Reading a nanobody interface change by change

The target is a STAS/SEC14 domain-containing protein from Cytophagales: MKNDKSEFMEVVFHKTSKTLELIWLEKTLRLSDRLFRQELKKQTQWVKEHHPTNILIDATQFVFPIAPPTQTWINDQIHCAFTKAGIGKIGILKSIEFISQLSIEQTIEANTQPGLKLKIFEARQTAFDWLMA

The starting nanobody, numbered sequentially along its chain, is: QVQLQESGGGLVQAGGSLRLSCAASGSDLRFFAFGWYRQAPGKEREQVAGILTNGRTAYADSVKGRFTISRDNDTVYLQMNSLKPEDTAVYYCAAFDYDVTRKPARQVYWGQGTQVTVSS

Structure prediction before any mutation:
Amino acid sequence: MKNDKSEFMEVVFHKTSKTLELIWLEKTLRLSDRLFRQELKKQTQWVKEHHPTNILIDATQFVFPIAPPTQTWINDQIHCAFTKAGIGKIGILKSIEFISQLSIEQTIEANTQPGLKLKIFEARQTAFDWLMA
Amino acid sequence: QVQLQESGGGLVQAGGSLRLSCAASGSDLRFFAFGWYRQAPGKEREQVAGILTNGRTAYADSVKGRFTISRDNDTVYLQMNSLKPEDTAVYYCAAFDYDVTRKPARQVYWGQGTQVTVSS
């Protein structure tokens, strides 16, 4: 089944690098917590479909402050699922919106999945270089 | 409903300092994040600084090293040092409500603003 776009994200799979690129859109202004959780569950389905080893998240247009209970849910459900699917690294391009970006940083700090490395970058090429290292 | 009141603006010479305060009142503020924003005449409102409940902060490049955001319970501060004429603007406090039980969720509350004028 081909499912390479949603209302809030674009998805690109890079076969050579085995990297799933997830691009948040400006429409994230209209997210609710429920819709955000649904979008993250779609990410786990795309991981199952494409079998990447790495994820690149373009959060530059991500304008949704992640609440602390949702940060916990992400660790327990989403990051756990990524680890079980063999994801080793997630690179994240920094949001231009301060509160949203701080909530992303807080979410990363809450990660307890030992085999999963997450890192924030300002430039796409630097993130790709880190993912391939 | 959250109410925000800024204070501490005024006229200051370049190189001087000001401390802005934002008093927040309303219901449970545990899930609130706060930010300072500014709008100069003829320009769009821009982000200055943000702070989460755990004290983590972010700053615009133009103010890094000069401005410090902090919070003390339900009061948010912006310490502004080494002020420049380009810092002249109306400064707004904003509160970001993350309480997922509230409808509509993710409401943003704004203060009325306080004028900062930096003379050369």

All structures and binding outcomes here are computed predictions, not measurements.

Q: Imagine a nanobody that differs from the starting design only by R106V. How would its predicted affinity compare?

A: It is lower. In the binder's CDR3, R106 hydrogen-bonds to the backbone of target L29 and packs against target F64. Valine makes neither contact and rests on target P65 instead, while binder Q47 loses its packing on target E97. A short, nonpolar side chain probably cannot replace arginine's reach and hydrogen bonding. The starting design remains the incumbent, the best so far, on which the next step builds.

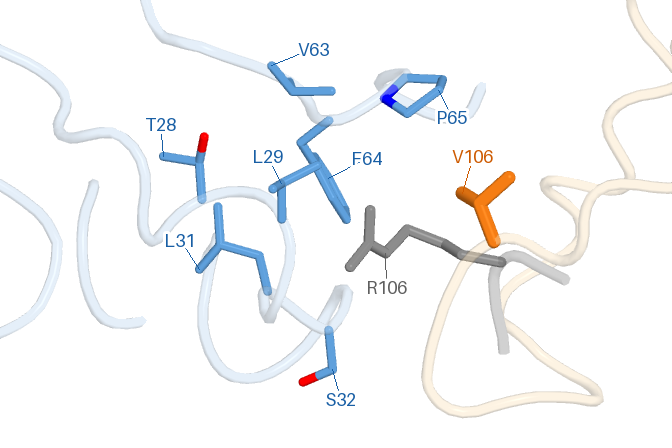
R106V near target L29, F64 and P65, with the old side chain gray, the new one orange and target residues blue. Throughout, dashed lines are the polar contacts of just the one model drawn; a bond that most other predictions lack is treated as absent in the text.

Q: What does L52A do to predicted affinity?

A: It leaves it about the same. In CDR2, L52 lies against I99, L102 and Q106 on a target helix, and alanine keeps only L102. Binder Q47 and A60 also lose packing on target E97 and F98, respectively. However, binder T53 gains a hydrogen bond to target Q106 and binder N54 packs on it, which may offset the losses. The incumbent keeps its leucine.

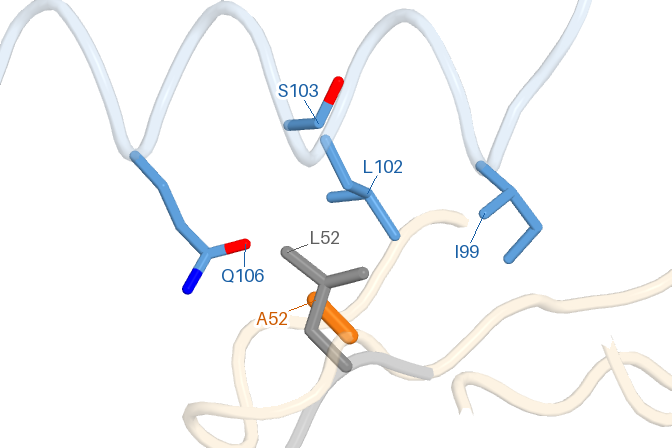
L52A beside target I99, L102, S103 and Q106.

Q: Is the P104E variant's predicted binding stronger or weaker?

A: Stronger. This CDR3 proline has no steady contact with the target, and glutamate only grazes target S32. The gains appear next door, where binder A105 now packs on target R30 and binder R106 forms a backbone-to-backbone hydrogen bond with target L31. Proline restricts the backbone, so replacing it plausibly lets the loop settle against the target. P104E joins the incumbent.

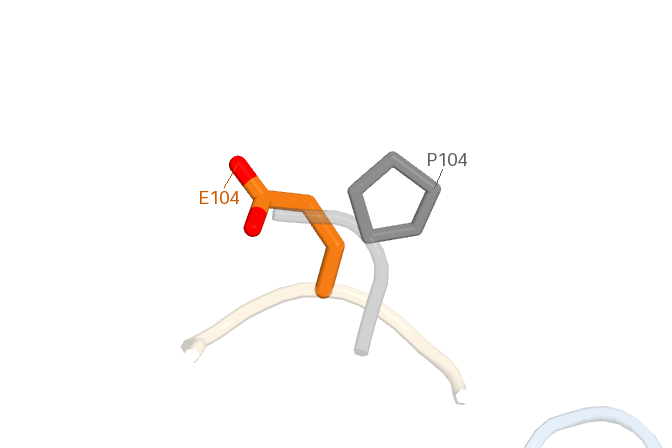
P104E, with the old binder laid onto the new pose and no target residue near enough to draw.

Q: Does F32Y favor binding in the model, or disfavor it?

A: It favors it. Neither phenylalanine nor tyrosine at this CDR1 position touches the target steadily, and the only difference elsewhere is that binder L52 stops packing on target Q106. The contacts do not explain the gain. The added hydroxyl might help organize the binder's own loops, but that is conjecture. F32Y is carried forward.

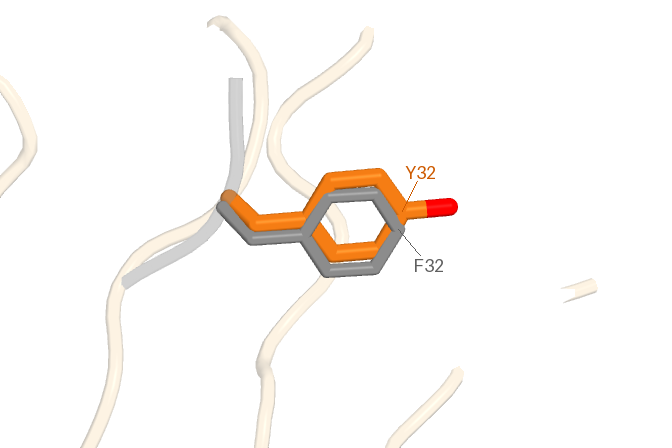
F32Y, with no target residue close enough to show.

Q: Is the target predicted to be bound less tightly after I51N?

A: No, about equally tightly. In CDR2, I51 only brushes target I99, and asparagine brushes target I99 and L102. Some packing disappears elsewhere: binder R56 on target L102, binder A60 on target F98, and binder Y98 on target P65. Those losses carry no evident cost, and position 51 seems peripheral to the interface. The incumbent is unchanged.

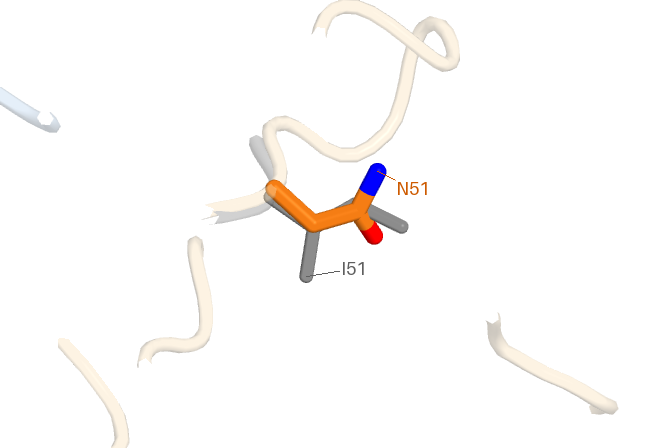
I51N, with no target residue within drawing range.

Q: Suppose the incumbent is altered only by A58R. How does its predicted affinity compare?

A: It is far lower. The small CDR2 alanine packs against target F98 and L102. Arginine keeps both contacts and even adds a salt bridge to target E105, but it also brings its positive charge close to target K94. That repulsion, perhaps with the difficulty of fitting a large charged group against a hydrophobic patch, likely outweighs the new pairing. Alanine stays.

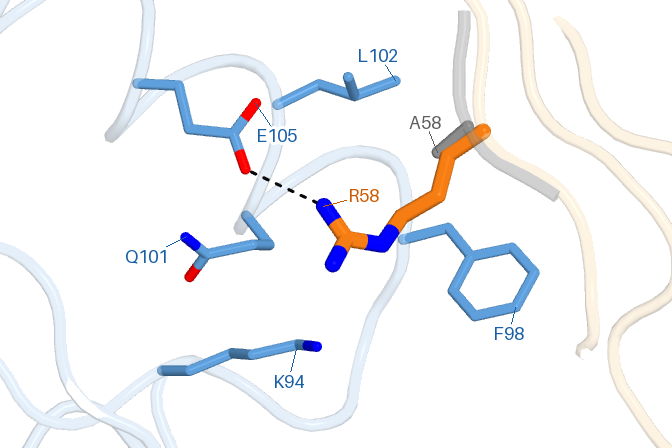
A58R among target K94, F98, Q101, L102 and E105.

Q: And what does R106D do to predicted affinity?

A: It reduces it. In the incumbent, binder R106 shares a backbone hydrogen bond with target L31 and packs on target P65. Aspartate loses both and makes only glancing contact with target L29, L31, S32 and D33, the last of which is also acidic. Valine and aspartate differ greatly in chemistry, but both are short, which suggests that this site needs arginine's length, its positive tip, or both. R106 is retained.

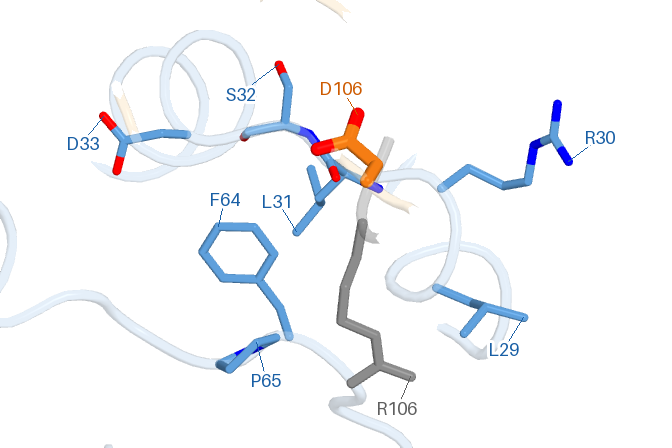
R106D near target L29 through D33, F64 and P65.

Q: Which word fits the R56E variant's predicted binding, stronger or weaker?

A: Weaker, by a large margin. In CDR2, R56 lies on target L102 and forms salt bridges with target E105 and E109, which sit about a helical turn apart. Glutamate gives up those contacts and puts a negative charge beside both acids. It gains a hydrogen bond to target Q106, and binder Y98 regains packing on target I99, but these apparently do little against attraction turned into repulsion. The change is dropped.

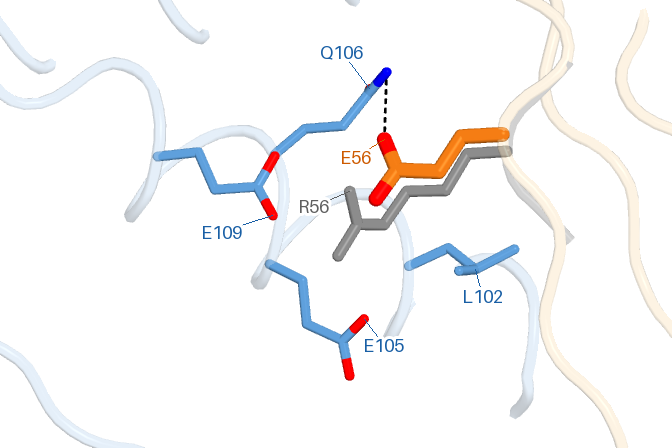
R56E facing target L102, E105, Q106 and E109.

Q: Is Y98L expected to favor binding or disfavor it?

A: To favor it. In CDR3, Y98 packs against target P65, A67 and P68, where a loop runs into a helix. Leucine keeps P65 and A67 and lets go of P68, so no added contact accounts for the improvement. One reading is that a compact aliphatic side chain suits this nonpolar surface better than a large ring with a hydroxyl to accommodate. The incumbent now carries F32Y/Y98L/P104E.

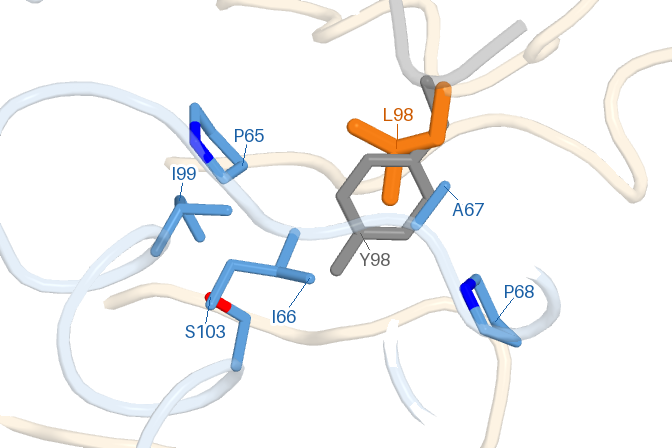
Y98L beside target P65, I66, A67, P68, I99 and S103.

Q: Will the modelled grip on the target loosen after K103D?

A: No, it stays about as tight. This CDR3 lysine barely reaches target S32. Aspartate hydrogen-bonds to that serine, and both packs against target R34 and forms a salt bridge with it. These look like useful additions, but polar groups give up contacts with water to pair with each other, which may leave little net benefit. The incumbent keeps K103.

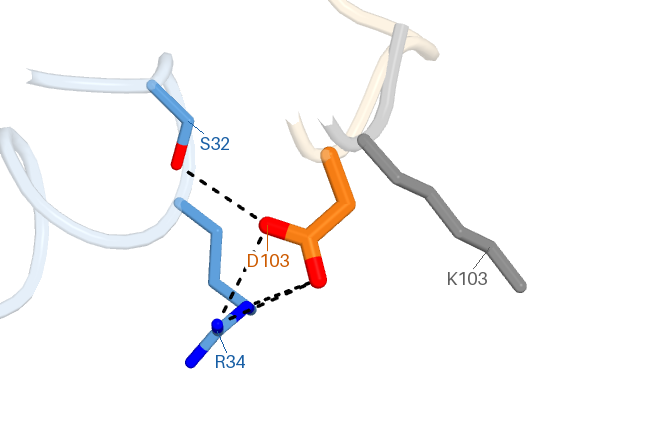
K103D next to target S32 and R34.

Q: Picture the incumbent with R56H as its only change. Where does its predicted affinity stand?

A: Below the incumbent's. Histidine is shorter than arginine and mostly uncharged at neutral pH. It only skims target L102, Q106 and E109, and the salt bridges to target E105 and E109 are gone. Together with R56E, this suggests that losing the long, positive side chain is costly and that reversing its charge costs more still. R56 remains.

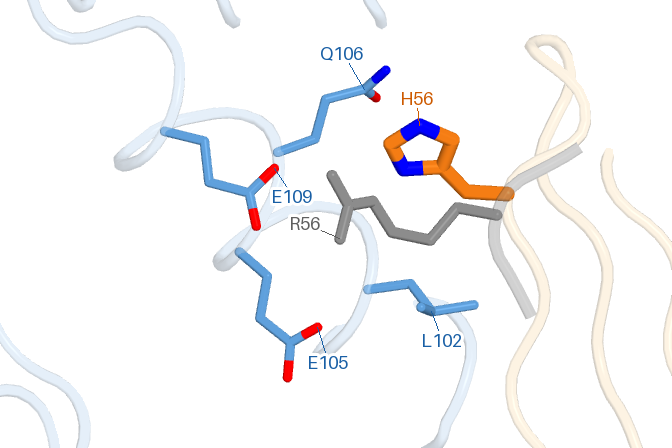
R56H opposite target L102, E105, Q106 and E109.

Q: What effect does G50F have on predicted affinity?

A: It lowers it. This CDR2 glycine is just within reach of target F98, I99 and L102. Phenylalanine packs on target F98 and I99, and binder L52 also picks up target I99. In exchange, binder A58 loses target F98 and binder L98 loses target A67. The ring seems to displace existing packing, so what looks like spare room may be space the target helix needs. Glycine is kept.

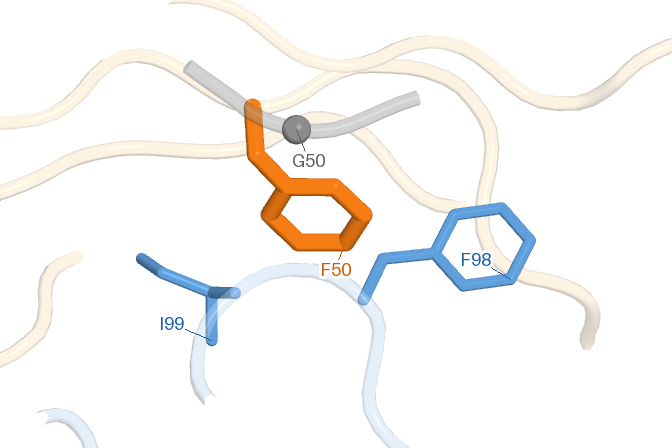
G50F against target F98 and I99.

Q: Stronger or weaker: which describes predicted binding with A105P?

A: Neither, as it is about equal. Alanine and proline both pack on target R30 from this CDR3 position, and no other contact shifts. The local backbone presumably accepts proline's constraint without profiting from it. Replacing the proline at binder position 104 helped, so the effect of this residue appears to depend on exactly where it sits. The incumbent stands.

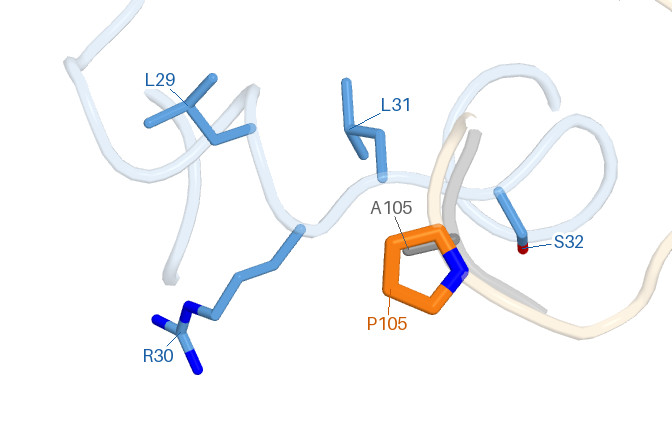
A105P alongside target L29, R30, L31 and S32.

Q: Do the predictions favor V100I or disfavor it?

A: Neither, it seems. In CDR3, V100 packs against target D33 and P69, and isoleucine touches the same pair. Both side chains are branched and hydrophobic, and the extra carbon apparently fits without finding anything new to hold. Valine stays in the incumbent.

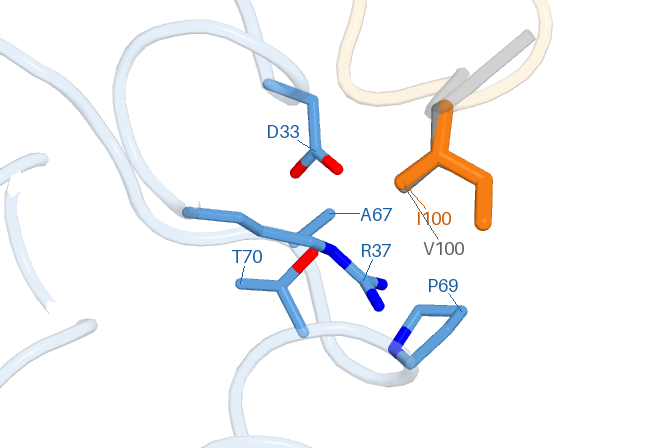
V100I near target D33, R37, A67, P69 and T70.

Q: Would the target be held less tightly after I51V, according to the model?

A: No, about as tightly. Isoleucine lightly touches target I99 and L102, and valine lightly touches only I99. As with asparagine, the outcome hardly moves, which fits a CDR2 side chain that contributes little directly to the interface. The change is not adopted.

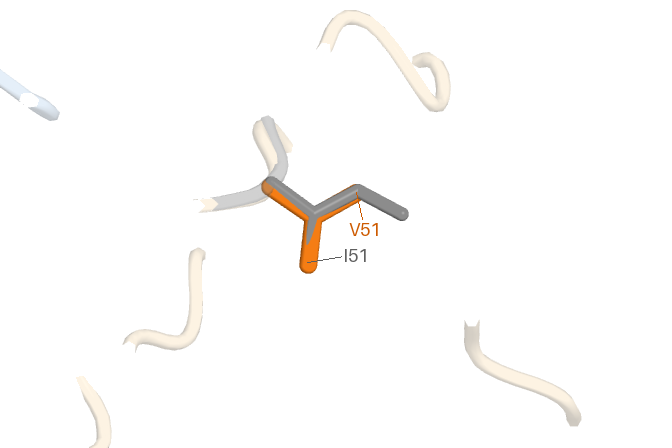
I51V, with no target residue near enough to appear.

The best design overall carries F32Y/Y98L/P104E. It is predicted to bind far better than the starting nanobody, and its interface is modelled with confidence.

Its sequence is: QVQLQESGGGLVQAGGSLRLSCAASGSDLRFYAFGWYRQAPGKEREQVAGILTNGRTAYADSVKGRFTISRDNDTVYLQMNSLKPEDTAVYYCAAFDLDVTRKEARQVYWGQGTQVTVSS

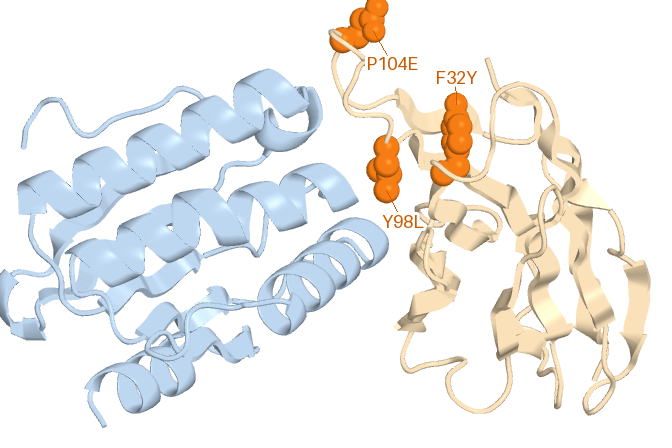
The whole final complex, with the target pale blue, the binder pale orange and the side chains that differ from the start as orange spheres.

So what does this target want from a binder? Along the target helix bearing F98, I99 and L102, the predictions favor close packing with room left for the helix itself. Binder A33 and F96 meet target I99, binder A58 and A60 meet target F98, and binder L52 and A58 meet target L102. Framework residue Q47 adds hydrogen bonds to the backbone of target I96 and F98. Of these, only binder positions 52 and 58 were varied. Position 52 tolerates alanine, while 58 and nearby 50 do better small. Farther along the helix, target E105 and E109 call for a long, positive side chain, supplied by binder R56.

In CDR3, the predictions favor leucine over tyrosine at 98 against target P65 and A67, a branched hydrophobic residue at 100, and arginine at 106 beside target L31, F64 and P65. They also prefer glutamate to proline at binder position 104 and, in CDR1, tyrosine to phenylalanine at 32, though neither makes firm contact with the target. Binder positions 51, 103 and 105 tolerate the changes tried.

The things to avoid are an acid facing target E105 and E109, a large positive side chain near target K94, a bulky ring at binder position 50, and shorter replacements for binder R56 or R106. A new contact, even a salt bridge, is not enough by itself to improve predicted binding.